# Shaping a nanobody against a Talaromyces EthD domain protein

The target, an EthD domain-containing protein from Talaromyces: MPIQGLIIAYRKPGLSPAEFQTHYENNHVPILQRLAGDDFFLSHQRFYLSRGDGVPTPATIVLGGDQDFDYDALTIVTFKDKEHMDRFNAKTGSPEARQEIEADEERFVDRSKLKIVLFGDVKETVNEKV

The starting nanobody: QVQLVESGGGLVQPGGSLRLSCAASGFTISGYFMGWYRQAPGKQRELVARFLDDGNTNYADSVKGRFTISGDNAKNTVYLQMNSLKPEDTAVYYCNAERLPSMGLFTNENYWGQGTQVTVSS

Backbone model:
Amino acid sequence: MPIQGLIIAYRKPGLSPAEFQTHYENNHVPILQRLAGDDFFLSHQRFYLSRGDGVPTPATIVLGGDQDFDYDALTIVTFKDKEHMDRFNAKTGSPEARQEIEADEERFVDRSKLKIVLFGDVKETVNEKV
Amino acid sequence: QVQLVESGGGLVQPGGSLRLSCAASGFTISGYFMGWYRQAPGKQRELVARFLDDGNTNYADSVKGRFTISGDNAKNTVYLQMNSLKPEDTAVYYCNAERLPSMGLFTNENYWGQGTQVTVSS
């Protein structure tokens, strides 16, 4: 049974949203790919808040306040099953791997605000007519 | 392989002192919330002392002022200094490691040692 998780990430103070996104895409994800090898996530989807044009703009909020959407990225990860997640964690959880991952997090993430949770049931309805 | 190995337990008279050690291998303690728990026969395991994420420590009321938790990252070891020991401190003492969050680590893991016996006997 697939296991899905959510990461809520906040940019390091002093970074722009664009710098945060560039680092996540070009530096951090490749580090995880290399360290996990064949045990990398089945899927690692990064959702960045939509923002208006111009120099640093708040998120495009449809409903709610700024404090409700103060994060910079939501990431959905998918493991094939618990055994896959355990193999991933074993590779990334070694002292050397953890040090490298955490050092890179310090370059672009406010680690004091980082939030991670595993989902329970995941339900989906698709519009088969489109 | 991840291991926590407690040592330093033993038999001691009331009012005495012991220093427990918890040597960690297979991981670096700086990435974990480290703590000490104890379990007397027929009772539930209870918190004795643990580090918090803000740099403070949490102690059970029954041990405040008598016990001190400390860590040595260079030795990858956590200690529990136990002073003014009482018969009610008699228990098996367990070291615990709980993981800090990381974007590359998706586990809610607690590691426990096998425990070390402390007996306070008059």
């Amino acid at each position: 049974m697939p296991i899905q998780g959510l990461i809520i990430a906040y940019r390091k103070p002093g970074l722009s949203p664009a710098e945060f996104q560039t680092h996540y895409e070009n530096n951090h994800v490749p580090i995880l790919q290399r360290l996990a090898g064949d045990d990398f996530f089945l899927s690692h989807q990064r959702f960045y808040l939509s923002r208006g044009d111009g120099v640093p703009t708040p998120a495009t909020i449809v409903l709610g306040g700024d404090q409700d959407f103060d994060y910079d990225a939501l990431t959905i990860v998918t493991f094939k099953d618990k055994e896959h997640m355990d193999r991933f964690n074993a590779k990334t959880g070694s002292p050397e791997a953890r040090q490298e991952i955490e050092a890179d997090e310090e370059r672009f993430v406010d680690r004091s605000k980082l939030k991670i949770v595993l989902f329970g049931d995941v339900k989906e309805t698709v519009n088969e007519k489109v | 392989q991840v291991q926590l190995v407690e040592s330093g337990g033993g038999l001691v008279q009331p009012g005495g002192s012991l220093r427990l050690s918890c040597a960690a291998s297979g991981f670096t303690i700086s990435g974990y919330f480290m703590g000490w728990y104890r379990q007397a026969p027929g009772k539930q395991r209870e918190l004795v002392a643990r580090f918090l994420d803000d740099g403070n420590t949490n102690y059970a009321d029954s041990v405040k002022g008598r016990f001190t938790i400390s860590g040595d990252n260079a030795k990858n070891t956590v200690y529990l200094q136990m002073n003014s020991l009482k018969p009610e401190d008699t228990a098996v003492y367990y070291c615990n490691a709980e993981r800090l969050p990381s974007m590359g680590l998706f586990t809610n893991e607690n590691y426990w040692g096998q425990g070390t016996q402390v007996t306070v006997s008059s």

Residues are numbered sequentially along each chain, not by an antibody scheme. Every structure and outcome here comes from a model's prediction, not from an experiment.

The site on the target spans helices, strands and loops. It combines nonpolar residues, including Ile7, Phe41, Val77, Phe79, Leu114 and Ile116, with charged ones: Arg98, Glu102, Glu105 and Arg111.

## CDR3 and neighbouring CDR2

In silico, the CDR3 swaps Arg99Asp, Pro101Tyr and Phe106Ile should lower affinity relative to the starting nanobody, our first working design. They reverse a charge, free a constrained backbone and remove an aromatic ring at 106. Neither sequence is placed reliably on the target, so contacts cannot explain the drop.

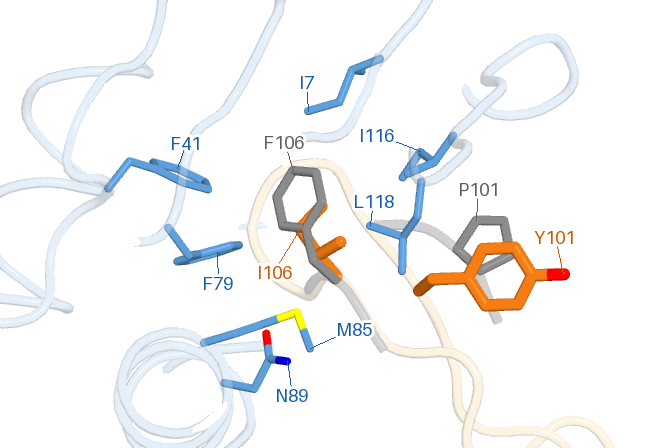
Binder swaps Phe106Ile and Pro101Tyr, old side chains in gray and new in orange, with target residues including Ile7, Phe41 and Phe79 in blue. Throughout, dashed lines are the polar contacts of just the one model drawn; the discussion ignores those that don't recur across predictions.

The mutant with Met103Gln and Phe106Asn shows a predicted loss in affinity. Two greasy CDR3 side chains become polar amides, which are costlier to bury, though again there is no dependable structure to consult.

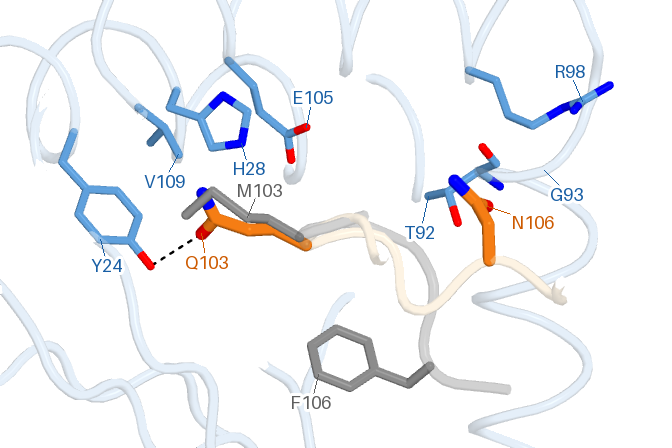
Met103Gln and Phe106Asn with target Tyr24, His28, Thr92 and Glu105.

Swapping in Asp53Ser in CDR2 and Asn108Arg in CDR3 should make a stronger binder, and this becomes the working design. The nanobody now has a credible placement, yet Ser53 only grazes target Ser112 and Arg108 has no lasting partner. Both swaps make the binder more positive, but direct contacts do not explain the gain.

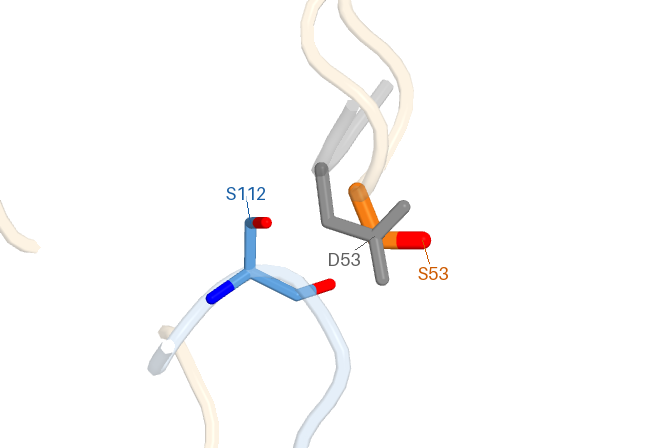
Asp53Ser near target Ser112, with the old binder laid onto the new pose.

With Phe106Leu and Glu109Ile, the modelled interaction suffers and the placement becomes uncertain. In the working design, Phe106 nestles among target Ile7, Phe41, Val77, Phe79, Met85, Phe88 and Ile116, while Glu109 forms a salt bridge with target Arg98. Leucine probably fills that pocket less well, and isoleucine cannot pair with a charge. Either could be responsible.

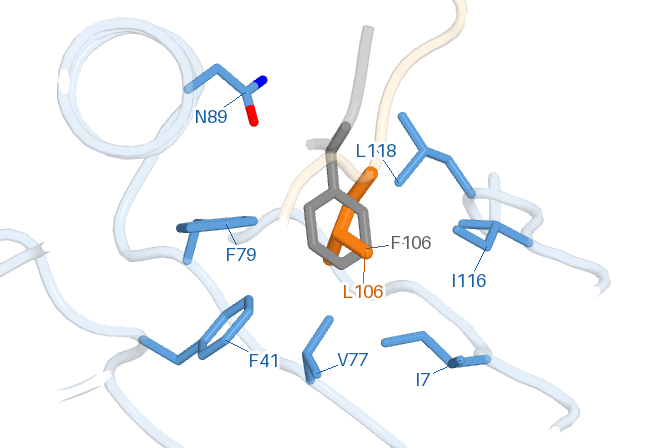
Phe106Leu with target Ile7, Phe41, Val77, Phe79 and Ile116.

In silico, Asp54Asn in CDR2 with Ser102Ala in CDR3 should lower affinity. Binder Asp54 has no stable contact, whereas Ser102 hydrogen-bonds to target Glu105. Losing that hydroxyl is a plausible cause, but the mutant has no reliable placement to check this against.

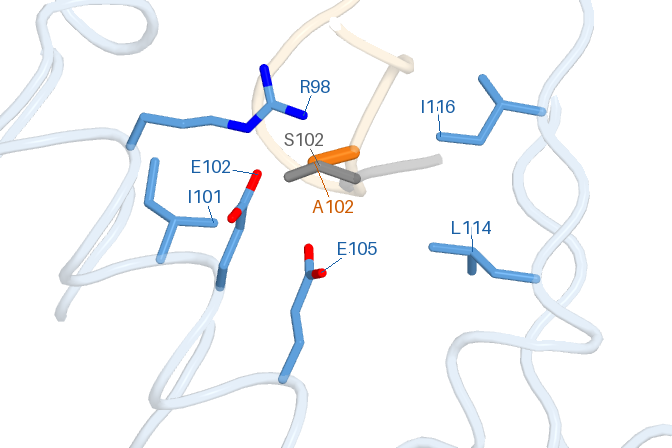
Ser102Ala with target Ile101, Glu102 and Glu105.

## Around the target's Asn89, Arg98 and Glu102

The CDR3 mutant with Thr107Tyr and Asn110Tyr shows essentially no change in predicted affinity and is not kept. Tyr107 rests against target Asn89, as threonine does, and also reaches target Arg98 with a hydrogen bond. Binder Leu105 loses its contact with that asparagine, perhaps offsetting the new bond. Position 110 has no steady partner before or after.

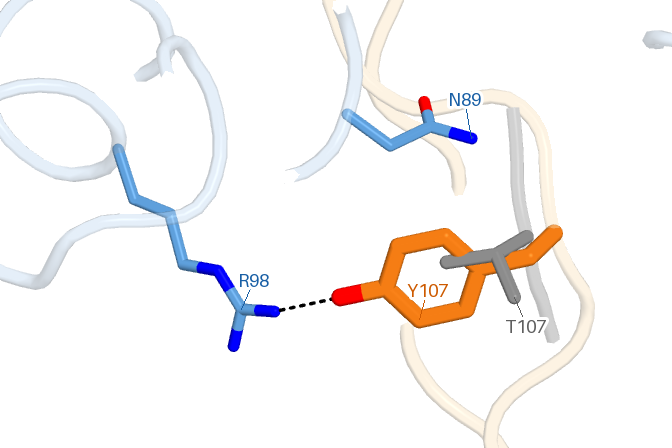
Thr107Tyr with target Asn89 and Arg98.

Swapping in Tyr32Lys in CDR1 and Ser102Thr should leave an about equally good binder, so the working design stays. The hydrogen bonds from Tyr32 to target Arg98 and from Ser102 to target Glu105 disappear, as does Thr107's contact with target Asn89. In exchange, Thr102 leans on target Arg98 and Glu102, and binder Arg99 gains a salt bridge to that glutamate. The serine's bond therefore seems replaceable.

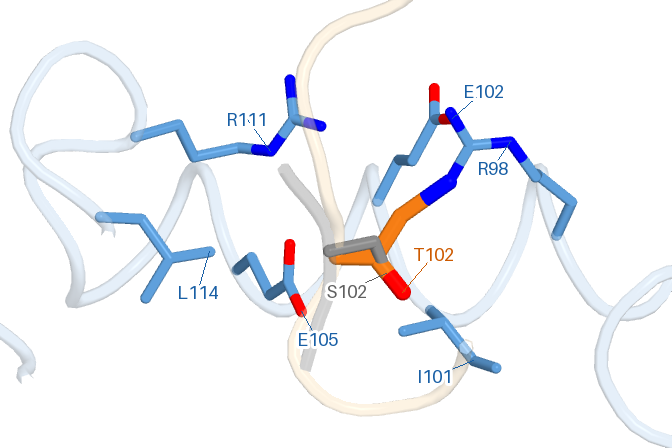
Ser102Thr with target Arg98, Glu102 and Glu105.

With Asp54Glu, Leu105Arg and Thr107Tyr, the predicted interaction benefits greatly, and all three enter the working design. Glu54 has no stable partner, and Tyr107 repeats its contacts with target Asn89 and Arg98. In CDR3, position 105 trades packing against target Asn89 for a salt bridge with target Glu102, despite coming near the like charges of target Arg98 and Arg111.

Elsewhere, binder Phe33 now meets target Ser112, binder Arg99 pairs with target Glu102, and binder Leu100 gains a backbone hydrogen bond to target Arg111. Since the earlier Tyr107 mutant is neutral, Arg105 is a tempting explanation, but no mutant isolates it.

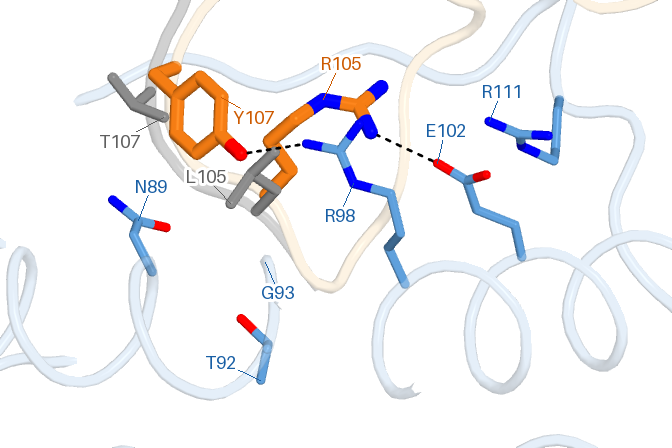
Leu105Arg and Thr107Tyr with target Asn89, Arg98, Glu102 and Arg111.

In silico, Asn56Ile in CDR2 with Ser102Asn should lower affinity sharply. Position 56 gives up only a glancing touch on target Ser112. Asn102 presses against target Ile101 and Glu102, hydrogen-bonding to the latter instead of target Glu105. Binder Arg105 loses its salt bridge and Leu100 its backbone bond, suggesting that the longer amide disturbs the surrounding polar network.

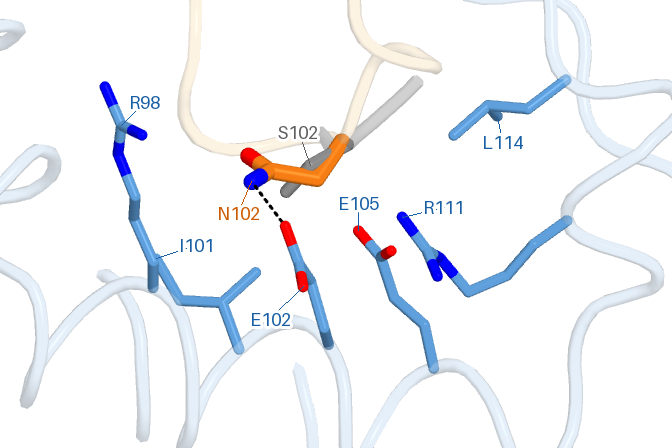
Ser102Asn with target Ile101, Glu102, Glu105 and Arg111.

## The middle of CDR3 and the nonpolar pocket

The mutant with Ser102Gly and Phe106Thr shows a large predicted loss in affinity and cannot be placed with confidence. Glycine lacks the hydroxyl that bonds to target Glu105 and may loosen the loop. Threonine is probably too small and polar for the pocket that phenylalanine occupies.

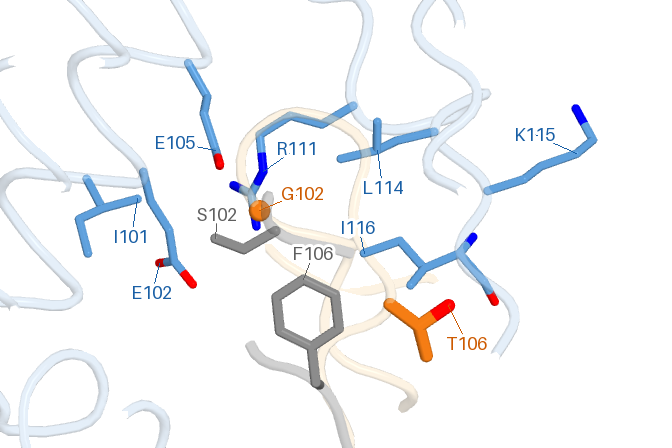
Phe106Thr and Ser102Gly laid onto the earlier design's pose, with target Glu102, Glu105 and Ile116.

Swapping in Met103Arg and Tyr107Asn should leave a far weaker binder, again without a reliable placement. In the working design, Met103 lies against target Ile7, Tyr24, His28, Glu105, Phe108 and Leu114, with a backbone hydrogen bond to that glutamate. Burying arginine in this largely nonpolar space is likely costly. Asn107 also lacks the ring and reach that tyrosine offers target Asn89 and Arg98.

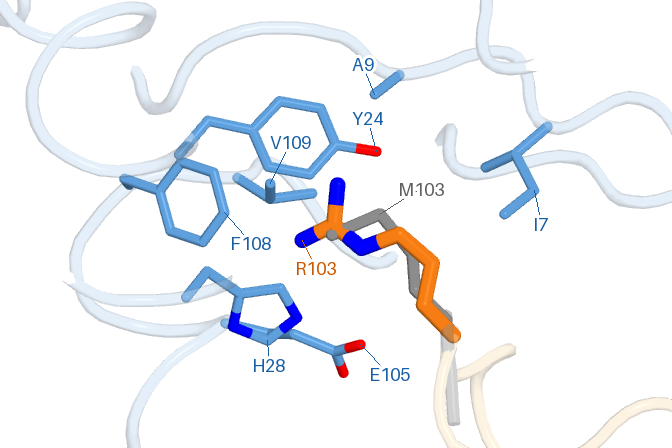
Met103Arg with target Ile7, Tyr24, His28 and Phe108.

With the CDR3 swaps Glu98Asp, Pro101Ala and Met103Pro, the computed interaction suffers badly and no clear placement emerges. Binder Glu98 has no steady contact to lose, but Pro101 sits against target Leu114 and makes a backbone hydrogen bond to target Arg111. Alanine may relax that arrangement, while proline at 103 removes both a long side chain and a backbone NH.

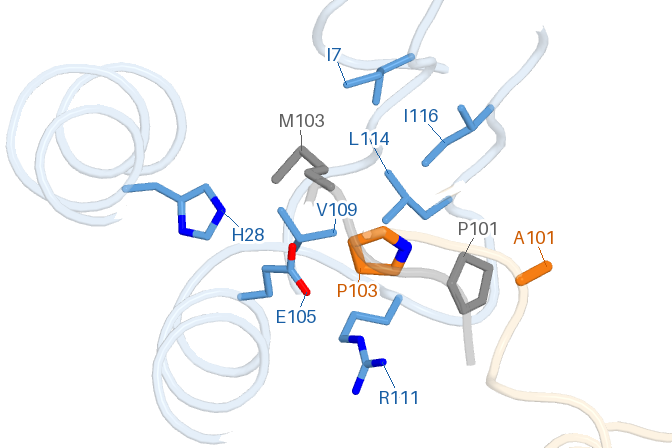
Met103Pro and Pro101Ala laid onto the earlier design's pose, with target His28, Glu105, Arg111 and Leu114.

In silico, Leu100Pro with Gly104Asn should lower affinity greatly. Leu100 holds target Arg111 through packing and a backbone bond, whereas proline merely brushes it. Asn104 contacts target Leu32, Phe88 and Ile101 but lacks glycine's backbone bond to target Thr92.

The neighbours shift too: binder Met103 trades target His28 for Val109, binder Phe106 trades target Met85 for Leu118, and binder Phe33 leaves target Ser112. The new contacts may reflect a loop pushed into a poorer fit.

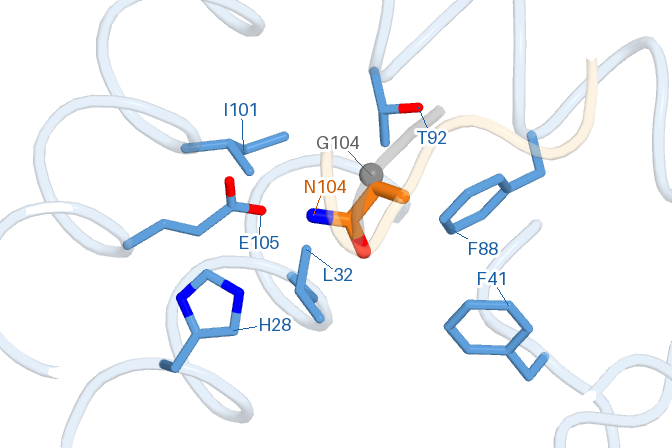
Gly104Asn with target Leu32, Phe88, Thr92 and Ile101.

## The periphery and the pocket

The mutant with Asn58Lys in CDR2 and Asn110Tyr in CDR3 shows a predicted gain in affinity and becomes the working design. Neither position touches the target steadily before or after, and binder Tyr107 even loses its hydrogen bond to target Arg98. The contacts do not account for this result.

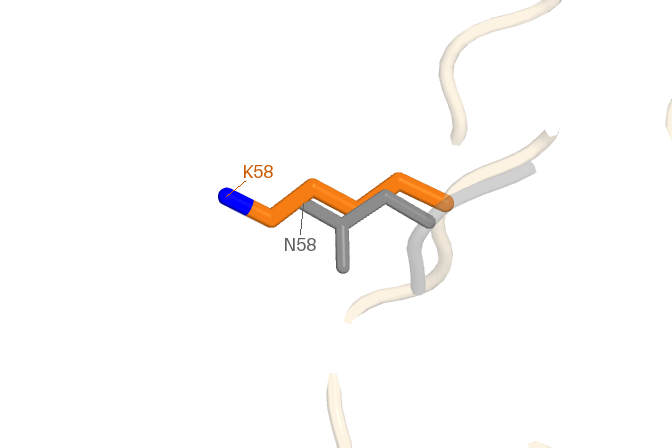
Asn58Lys, with no target residue close enough to be drawn.

Swapping in Met103Asn and Phe106Leu should leave a far weaker binder. Asn103 hydrogen-bonds to target His28 and Glu105 but loses methionine's contacts with target Ile7, Tyr24, Phe108 and Leu114. Leu106 keeps the backbone bond to target Asn89, yet packs against only target Phe79 and Ile116. The added hydrogen bonds apparently cannot repay the nonpolar packing lost across the two positions.

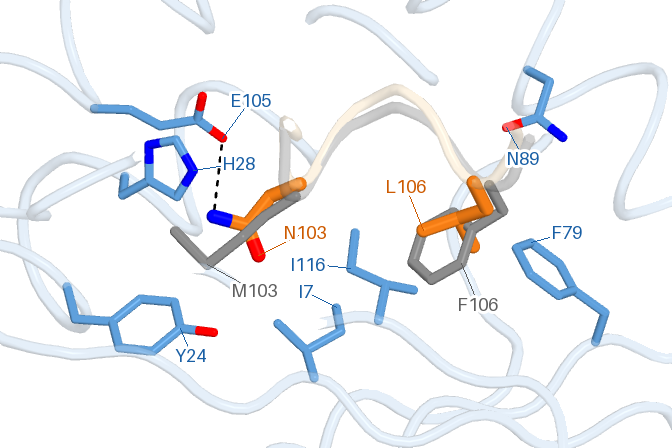
Met103Asn and Phe106Leu with target His28, Phe79, Asn89, Glu105 and Ile116.

## The whole interface

The best design carries Asp53Ser, Asp54Glu, Asn58Lys, Leu105Arg, Thr107Tyr, Asn108Arg and Asn110Tyr. It is predicted to bind far better than the starting nanobody, with moderate confidence in the modelled interface.

Its sequence: QVQLVESGGGLVQPGGSLRLSCAASGFTISGYFMGWYRQAPGKQRELVARFLSEGNTKYADSVKGRFTISGDNAKNTVYLQMNSLKPEDTAVYYCNAERLPSMGRFYREYYWGQGTQVTVSS

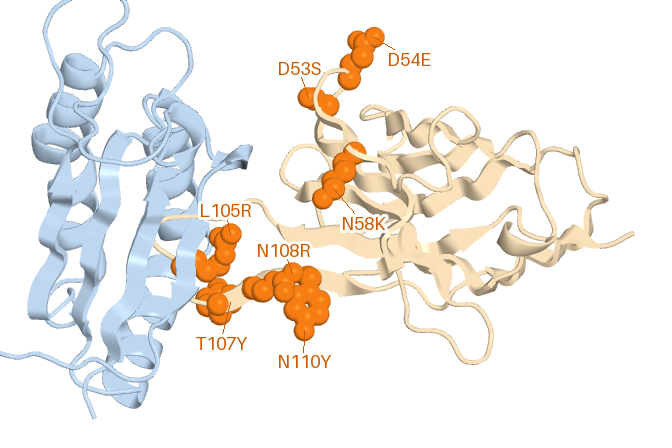
The final complex, target in pale blue and binder in pale orange, with side chains that differ from the start as orange spheres.

The predictions favor an interface carried by CDR3, with long, nonpolar Met103 and aromatic Phe106 filling the target's pocket. Every mutant that changes either fares worse, though always alongside other swaps. Around them, the favored loop keeps Leu100, Pro101 and Gly104 with their backbone hydrogen bonds, and a small hydroxyl side chain at 102.

At the rim, the predictions favor complementary charges, with binder Arg99 and Arg105 facing target Glu102 and binder Glu109 facing target Arg98. The binder's aromatic Tyr107 and Phe33 rest on target Asn89 and Ser112, respectively. The changes to avoid, by these predictions, are polar, charged or smaller side chains in the pocket, new prolines in the middle of CDR3, added bulk at 104, and loss of the hydroxyl at 102.